The binder covered a methionine-rich surface of a DUF1579 domain-containing protein from Lacipirellula, formed by several strands and their neighbouring loops. It was a 66-residue minibinder with three helices, the first lying across that surface. All structures and binding outcomes here came from computation, with nothing measured.

Target sequence: MRLYMIALTAFALMGARTLVRAQEMPELPKPQQEHKWLEQLVGDWEAQIEAQMGPGQPPLKAKATQSSTMLGDRWLVATSDGEMMGQPMTSVLTIGFDPAKEKYVGTFIASCGNELWTYEGQVSTDGKKLVLDTEGPNMMAPGSTAKYRETIEVKDKDHYHFTSSIEGPDGKMVQFMTAEYTRKK

Starting binder, the first working design: EFKSKEEFKEYLQYAFFAYLFKQFAPRIKDPEIRKKLKKQARPAVEYFKKNGHLELAKYYEKYLKE

This is the structural model for those sequences.
């Protein structure tokens, strides 16, 4: 019975005009400049993370290490290990470029939560800053979402600057966290 | 409903710490670390109360009770 049903399904699909014409697969194009831009983030990094915690409070300071590689010359995969609030934290950031959308795309997951963060963005016109936009839980109005912006600014081959920002009431982004990344040898 | 950018930024700073504490609270098993972090997060809840953001204060305060 199962073999007969599989064979019948295969014949029906092979008979479809659209299916026959859709079996032509174009060769995957070579990586473009937008994919190559991510290569400067490859390597092993140390991060110094800072955030202000309110008036009269000491700032948050944390450290992490990050190991970043390219998957298929198209996807940056950055794995980080560090601590937050005195607890170990691990995370994975992915960044690629979607030629059909003409946008950078990415994801972020971390050991401290269940949220899948998804990003879309662009590199600035001077070529130095990747700006990634997302939406997620609103820490200032629980139960709603907020717009967030992450930026990665390349300073030189051995340094990049990271910021996290949230949309404020005037529609402008307000920074709440920074990190300085220094390349390890 | 914020009166200025400065008020929003101050609120954001307090909210970020409270949010981080909320995110890590289930994983904080060491009672001395938990006690220290609760103490550090308490000012955010008190700030929210003082400034009339009672629902936000209530939301984050429940994570201080554990």
């Amino acid at each position: 019975m199962r073999l007969y049903m599989i064979a019948l399904t295969a014949f029906a699909l092979m008979g479809a005009r659209t299916l026959v014409r859709a079996q032509e697969m174009p060769e995957l194009p070579k990586p473009q400049q937008e994919h190559k831009w991510l290569e400067q983030l490859v390597g092993d990094w140390e991060a110094q993370i800072e955030a202000q915690m309110g008036p009269g409070q000491p700032p948050l300071k944390a450290k992490a290490t990050q190991s970043s590689t390219m998957l298929g010359d198209r996807w940056l995969v950055a794995t980080s290990d560090g601590e937050m609030m005195g607890q170990p934290m691990t995370s994975v950031l992915t960044i690629g470029f979607d030629p059909a959308k003409e946008k950078y795309v990415g994801t972020f997951i971390a050991s401290c939560g269940n949220e899948l963060w998804t990003y879309e963005g662009q590199v600035s016109t001077d070529g130095k800053k990747l700006v990634l936009d997302t939406e997620g839980p609103n820490m200032m109005a629980p139960g709603s979402t907020a717009k967030y912006r992450e930026t990665i600014e390349v300073k030189d081959k051995d340094h990049y600057h990271f910021t996290s920002s949230i949309e404020g009431p005037d529609g402008k982004m307000v920074q709440f966290m920074t990190a300085e990344y220094t390349r390890k040898k | 409903e914020f009166k200025s950018k400065e008020e929003f930024k101050e609120y954001l700073q307090y909210a970020f710490f409270a949010y981080l504490f909320k995110q890590f609270a289930p994983r904080i098993k060491d009672p001395e670390i938990r006690k220290k972090l609760k103490k550090q997060a308490r000012p955010a809840v008190e700030y929210f109360k003082k400034n009339g953001h009672l629902e936000l204060a209530k939301y984050y305060e429940k994570y201080l009770k554990e």

The first design combined L12->A, Q13->K, F17->I and Q23->A, and all told it was predicted to bind far more weakly. Binder L12 had sat among target M139, M140, I166, V174 and F176, which alanine hardly reached. Further along helix 1, K13 lost target G54, and I17 traded target M85 for L60. Lost hydrophobic packing was a likely cause, though no single mutation could be blamed.

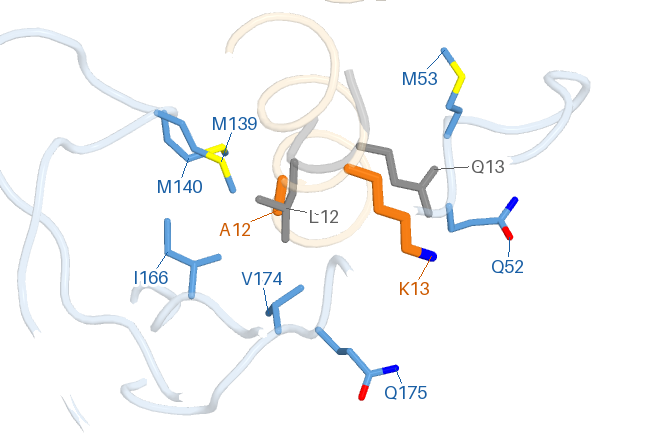
L12->A and Q13->K, with old side chains in gray and new ones in orange, near target Q52, M53, M140 and V174 in blue. Throughout, dashed lines are the polar contacts of just the one model drawn; the text goes by what most predictions agree on, which may be fewer bonds.

Swapping in L37->F and K49->R left an about equally good binder in the prediction. In helix 2, phenylalanine lay against target M85 as leucine had, and neither residue at position 49 made lasting contact. Neither mutation was kept.

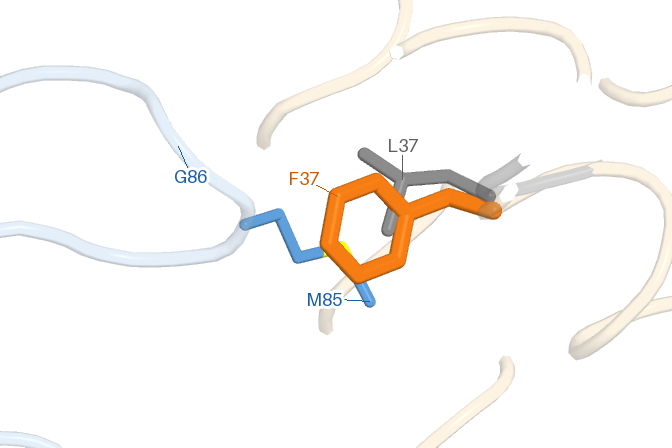
L37->F beside target M85 and G86.

With Q23->K and E46->D, the binder was expected to associate about as readily as the working design. K23 formed a salt bridge with target E115, while binder R27 lost its hydrogen bond to the target C112 backbone and position 46 stayed off the interface. The new charge pair brought no evident net gain, and the starting binder remained.

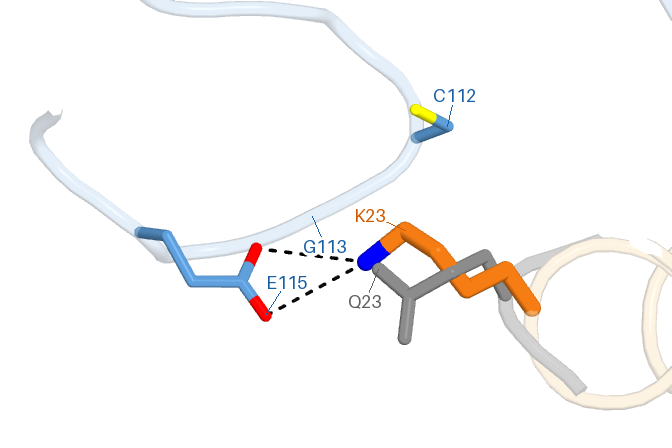
Q23->K with target C112, G113 and E115.

For K5->A with Y11->T, predicted affinity improved. Binder K5 had paired with target D170 but also lay near the positive target K172, so alanine removed both an attraction and a possible repulsion. T11 settled against target M140, which tyrosine had only grazed, and binder Q13 gained a hydrogen bond to the target G54 backbone. Either mutation might have been responsible, and both entered the working design.

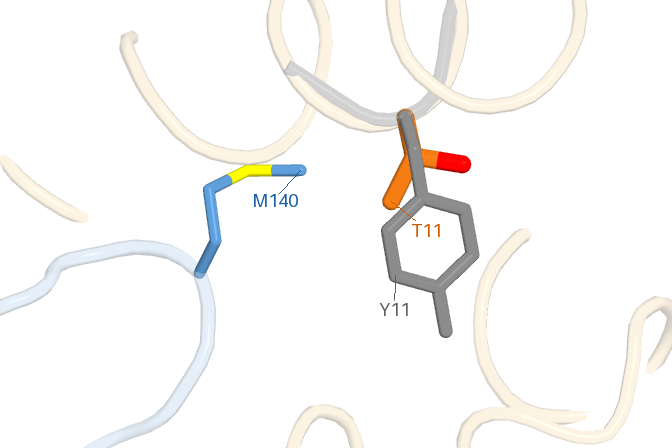
Y11->T next to target M140.

The binder bearing L12->V and L37->F was predicted to stick about as well as the working design, and was not kept. V12 gave up target M139 but held M140, I166, V174 and F176, and F37 again met target M85. Valine apparently retained enough bulk for this hydrophobic patch.

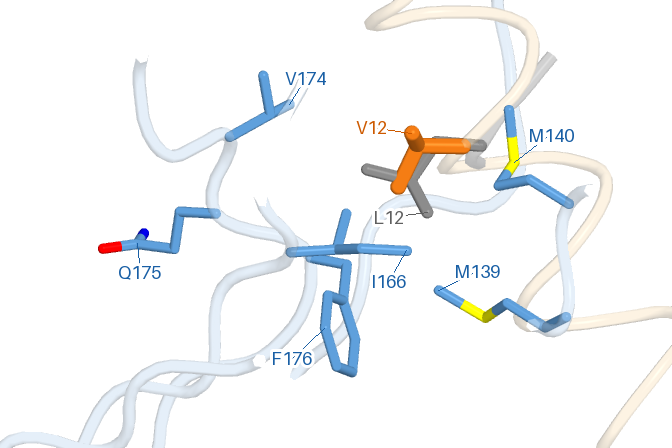
L12->V among target M139, M140, I166, V174 and F176.

Against the working design, F8->L, E10->Q, Q23->P and Y59->F together computed as far worse. Leucine lost the contacts of binder F8 with target I166 and G168. P23 gave up a hydrogen bond to the target C112 backbone and may also have strained helix 1. Q10 and F59 kept their partners, which made the other two mutations likelier causes.

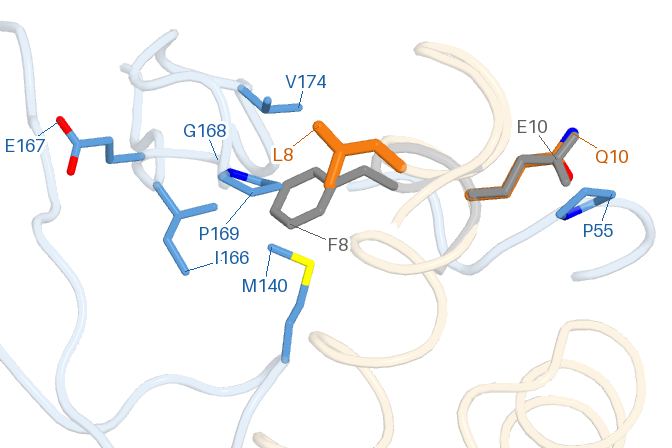
F8->L and E10->Q with target P55, M140, I166, G168 and P169.

The design with F8->P, A15->K, F16->S and L20->M was expected to associate far less readily. It could not be placed reliably on the target, so there were no new contacts to read. It lacked both the F8 ring and the F16 ring, the latter formerly against target A51, M139, F176 and M177, and it put a charge where A15 had faced target methionines. Together these plausibly spoiled the hydrophobic face of helix 1.

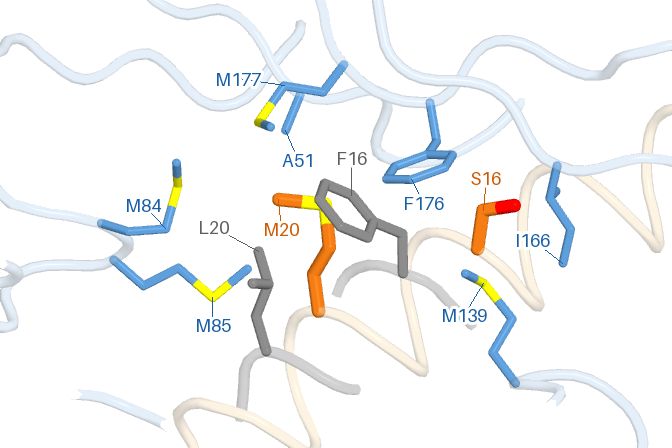
F16->S and L20->M with target A51, M84, M85, F176 and M177.

All told, the Q13->P and Q40->V variant bound much the same in the model, and was set aside. P13 kept target M53 but lost Q52 and the hydrogen bond to G54, while V40 only brushed the target. That hydrogen bond seemed dispensable, and this point in the helix tolerated proline.

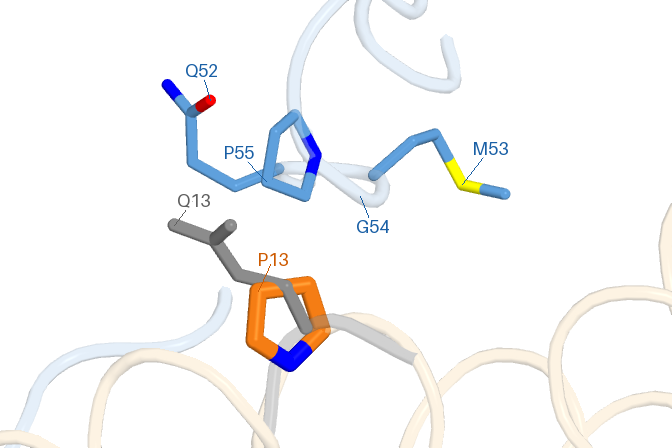
Q13->P beside target Q52, M53, G54 and P55.

Swapping in L12->V, Q13->P, P43->K and E46->D gave a stronger predicted binder, which became the working design. Here P13 lay along target Q52, M53 and G54, and V12 again lost only target M139. Binder A5, F8 and Y60 gained contacts with target D170, E167 and P142, respectively. K43 merely skimmed target Q57, and D46 had no lasting partner. All but P43->K had appeared in neutral designs, and the contacts did not clearly explain the gain.

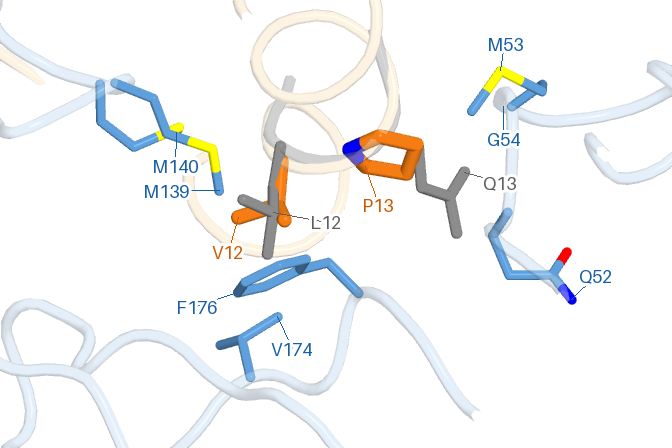
L12->V and Q13->P with target Q52, M53, G54, M140 and F176.

Carrying Y14->A and F16->W, the binder was modelled to associate about as readily as the working design, which stayed. W16 kept target M139, F176 and M177 and exchanged A51 for M53, suggesting room for a larger ring. Alanine largely withdrew from target G54 and P55, but binder Y47 now reached P55, perhaps compensating.

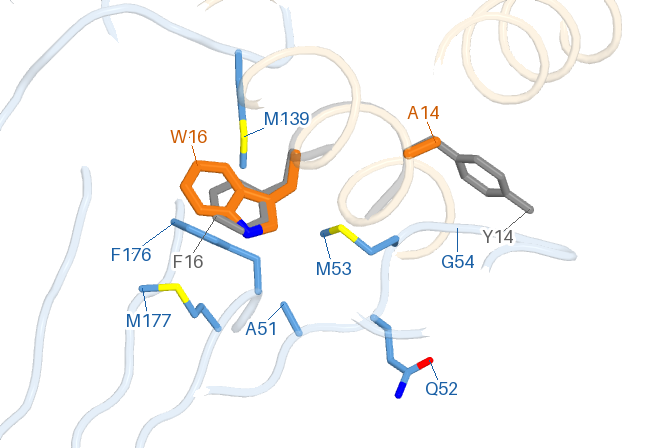
F16->W and Y14->A near target M53, G54, M139, F176 and M177.

With F24->L, R27->H, K43->L and L56->F, predicted affinity was compromised. Near the end of helix 1, L24 held target M84 and M85 but lost Q87, M89 and C112, and H27 lacked arginine's hydrogen bond to the target C112 backbone. F56 in helix 3 added target A141, apparently too little to offset those losses.

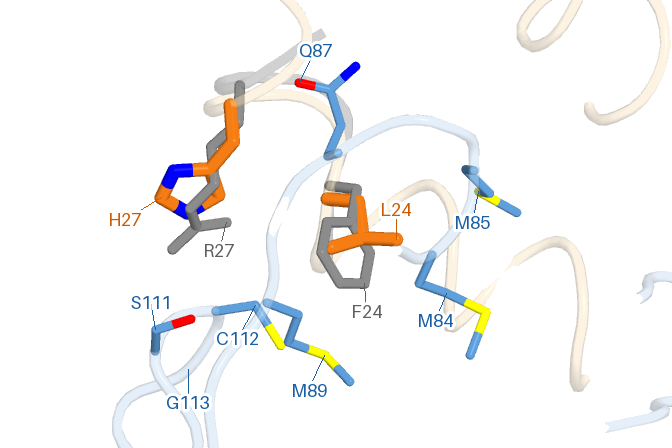
F24->L and R27->H with target M84, M85, Q87, M89 and C112.

The binder bearing F8->S, F21->K, K29->H and L56->F was predicted to stick far worse than the working design. Small, polar serine scarcely met the surface that F8 had covered, and nearby binder A5 and T11 lost their contacts too. K21 lay against target M85, bringing a charge near a nonpolar side chain. Loss of the ring was the likeliest cause, although it was not isolated.

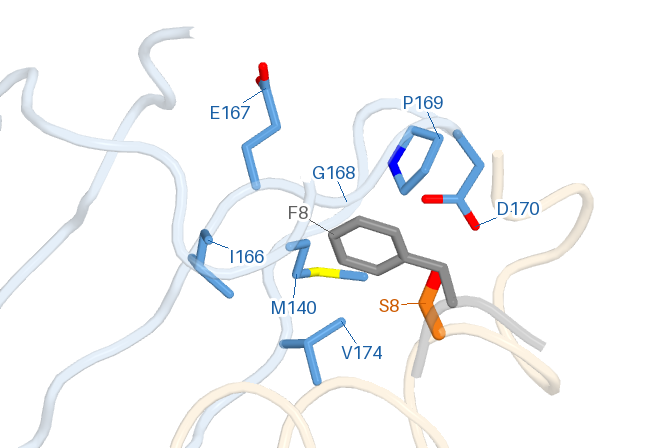
F8->S with target M140, I166, G168, P169 and V174.

Compared with the working design, R27->I, I28->S, L37->F and A44->S computed as roughly equivalent and were not carried forward. I27 lost the backbone hydrogen bond yet still rested on target Q87 and C112, so packing there may have sufficed. F37 added target L60, while positions 28 and 44 remained marginal.

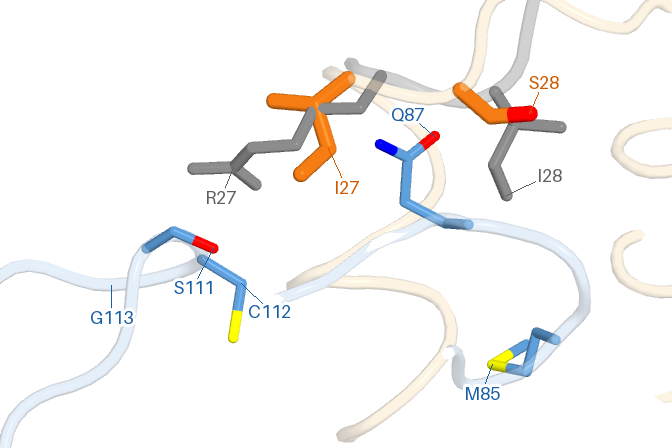
R27->I and I28->S near target M85, Q87 and C112.

All told, the variant with Y14->I, Y19->F, F21->N and R27->L was predicted to bind more weakly. I14 left target G54 and P55, and L27 lost target Q87 and the hydrogen bond, though F19 kept target M139. Binder F16, L20 and F24 also shed methionine contacts. Since positions 14 and 27 had tolerated other changes, a cumulative loosening of helix 1 seemed plausible.

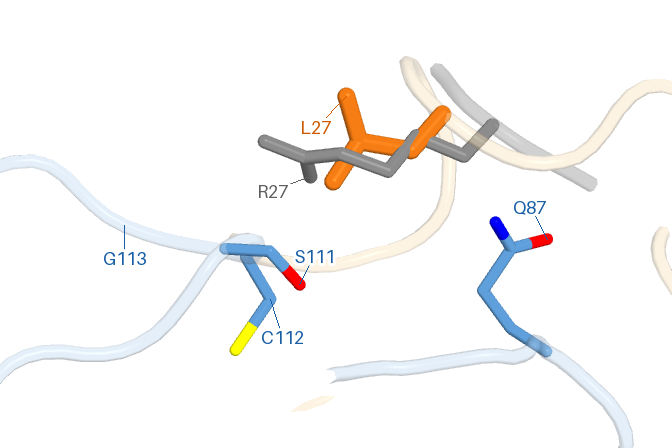
R27->L beside target Q87, S111, C112 and G113.

Swapping in F8->L and R27->W left a weaker binder in the prediction. L8 retained only target P169 and V174, and tryptophan, for all its bulk, made just glancing contact with target Q87 and C112. Both ends of helix 1 thus lost packing, and either loss could have mattered.

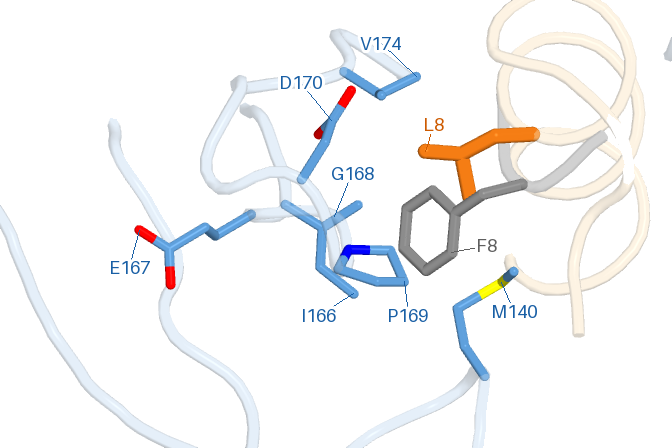
F8->L with target M140, I166, P169 and V174.

With L20->D and F21->W, the binder was expected to associate less readily than the working design. L20 had nestled against target M84 and M85, whereas aspartate lost M84 and set a carboxylate against M85, probably shedding water with no charged partner in return. W21 found no lasting contact.

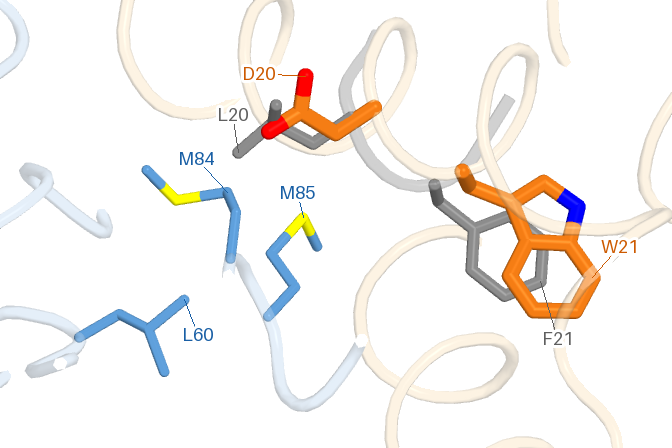
L20->D and F21->W near target L60, M84 and M85.

The best design overall carried K5->A, Y11->T, L12->V, Q13->P, P43->K and E46->D. It was predicted to bind better than the start, with a confidently modelled interface.

Final binder: EFKSAEEFKETVPYAFFAYLFKQFAPRIKDPEIRKKLKKQARKAVDYFKKNGHLELAKYYEKYLKE

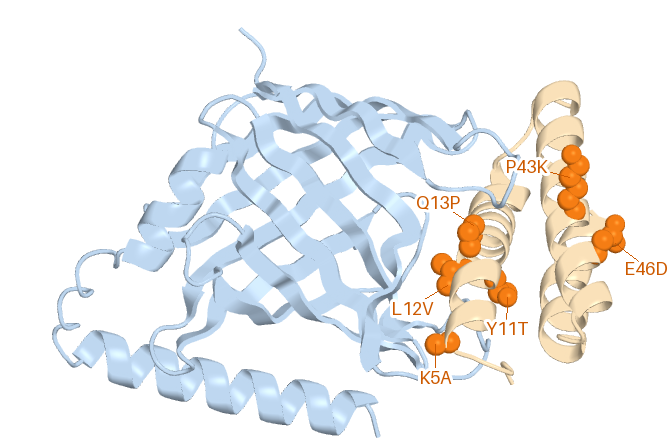
The final complex, with the target in pale blue, the binder in pale orange and side chains that differ from the start as orange spheres.

The predictions favored a continuous hydrophobic face along helix 1, although mutations always came in groups, so each position's role remained an inference. That face had phenylalanine at binder position 8 against target M140, I166 and P169, valine or leucine at 12, an aromatic ring at 16 over target F176 and M177, and L20 and F24 on target M84 and M85. Arginine or isoleucine at 27 covered target Q87 and C112, while binder L56, Y59 and Y60 lay against the target loop from M139 to P142. Alanine at 5, threonine at 11 and proline at 13 suited this arrangement, and individual salt bridges and hydrogen bonds seemed to matter less than packing. The changes to avoid were those seen in designs predicted to be weaker: removing the ring at 8, 16 or 24, shrinking 12 to alanine, placing proline at 23, or setting charges against the target's methionines.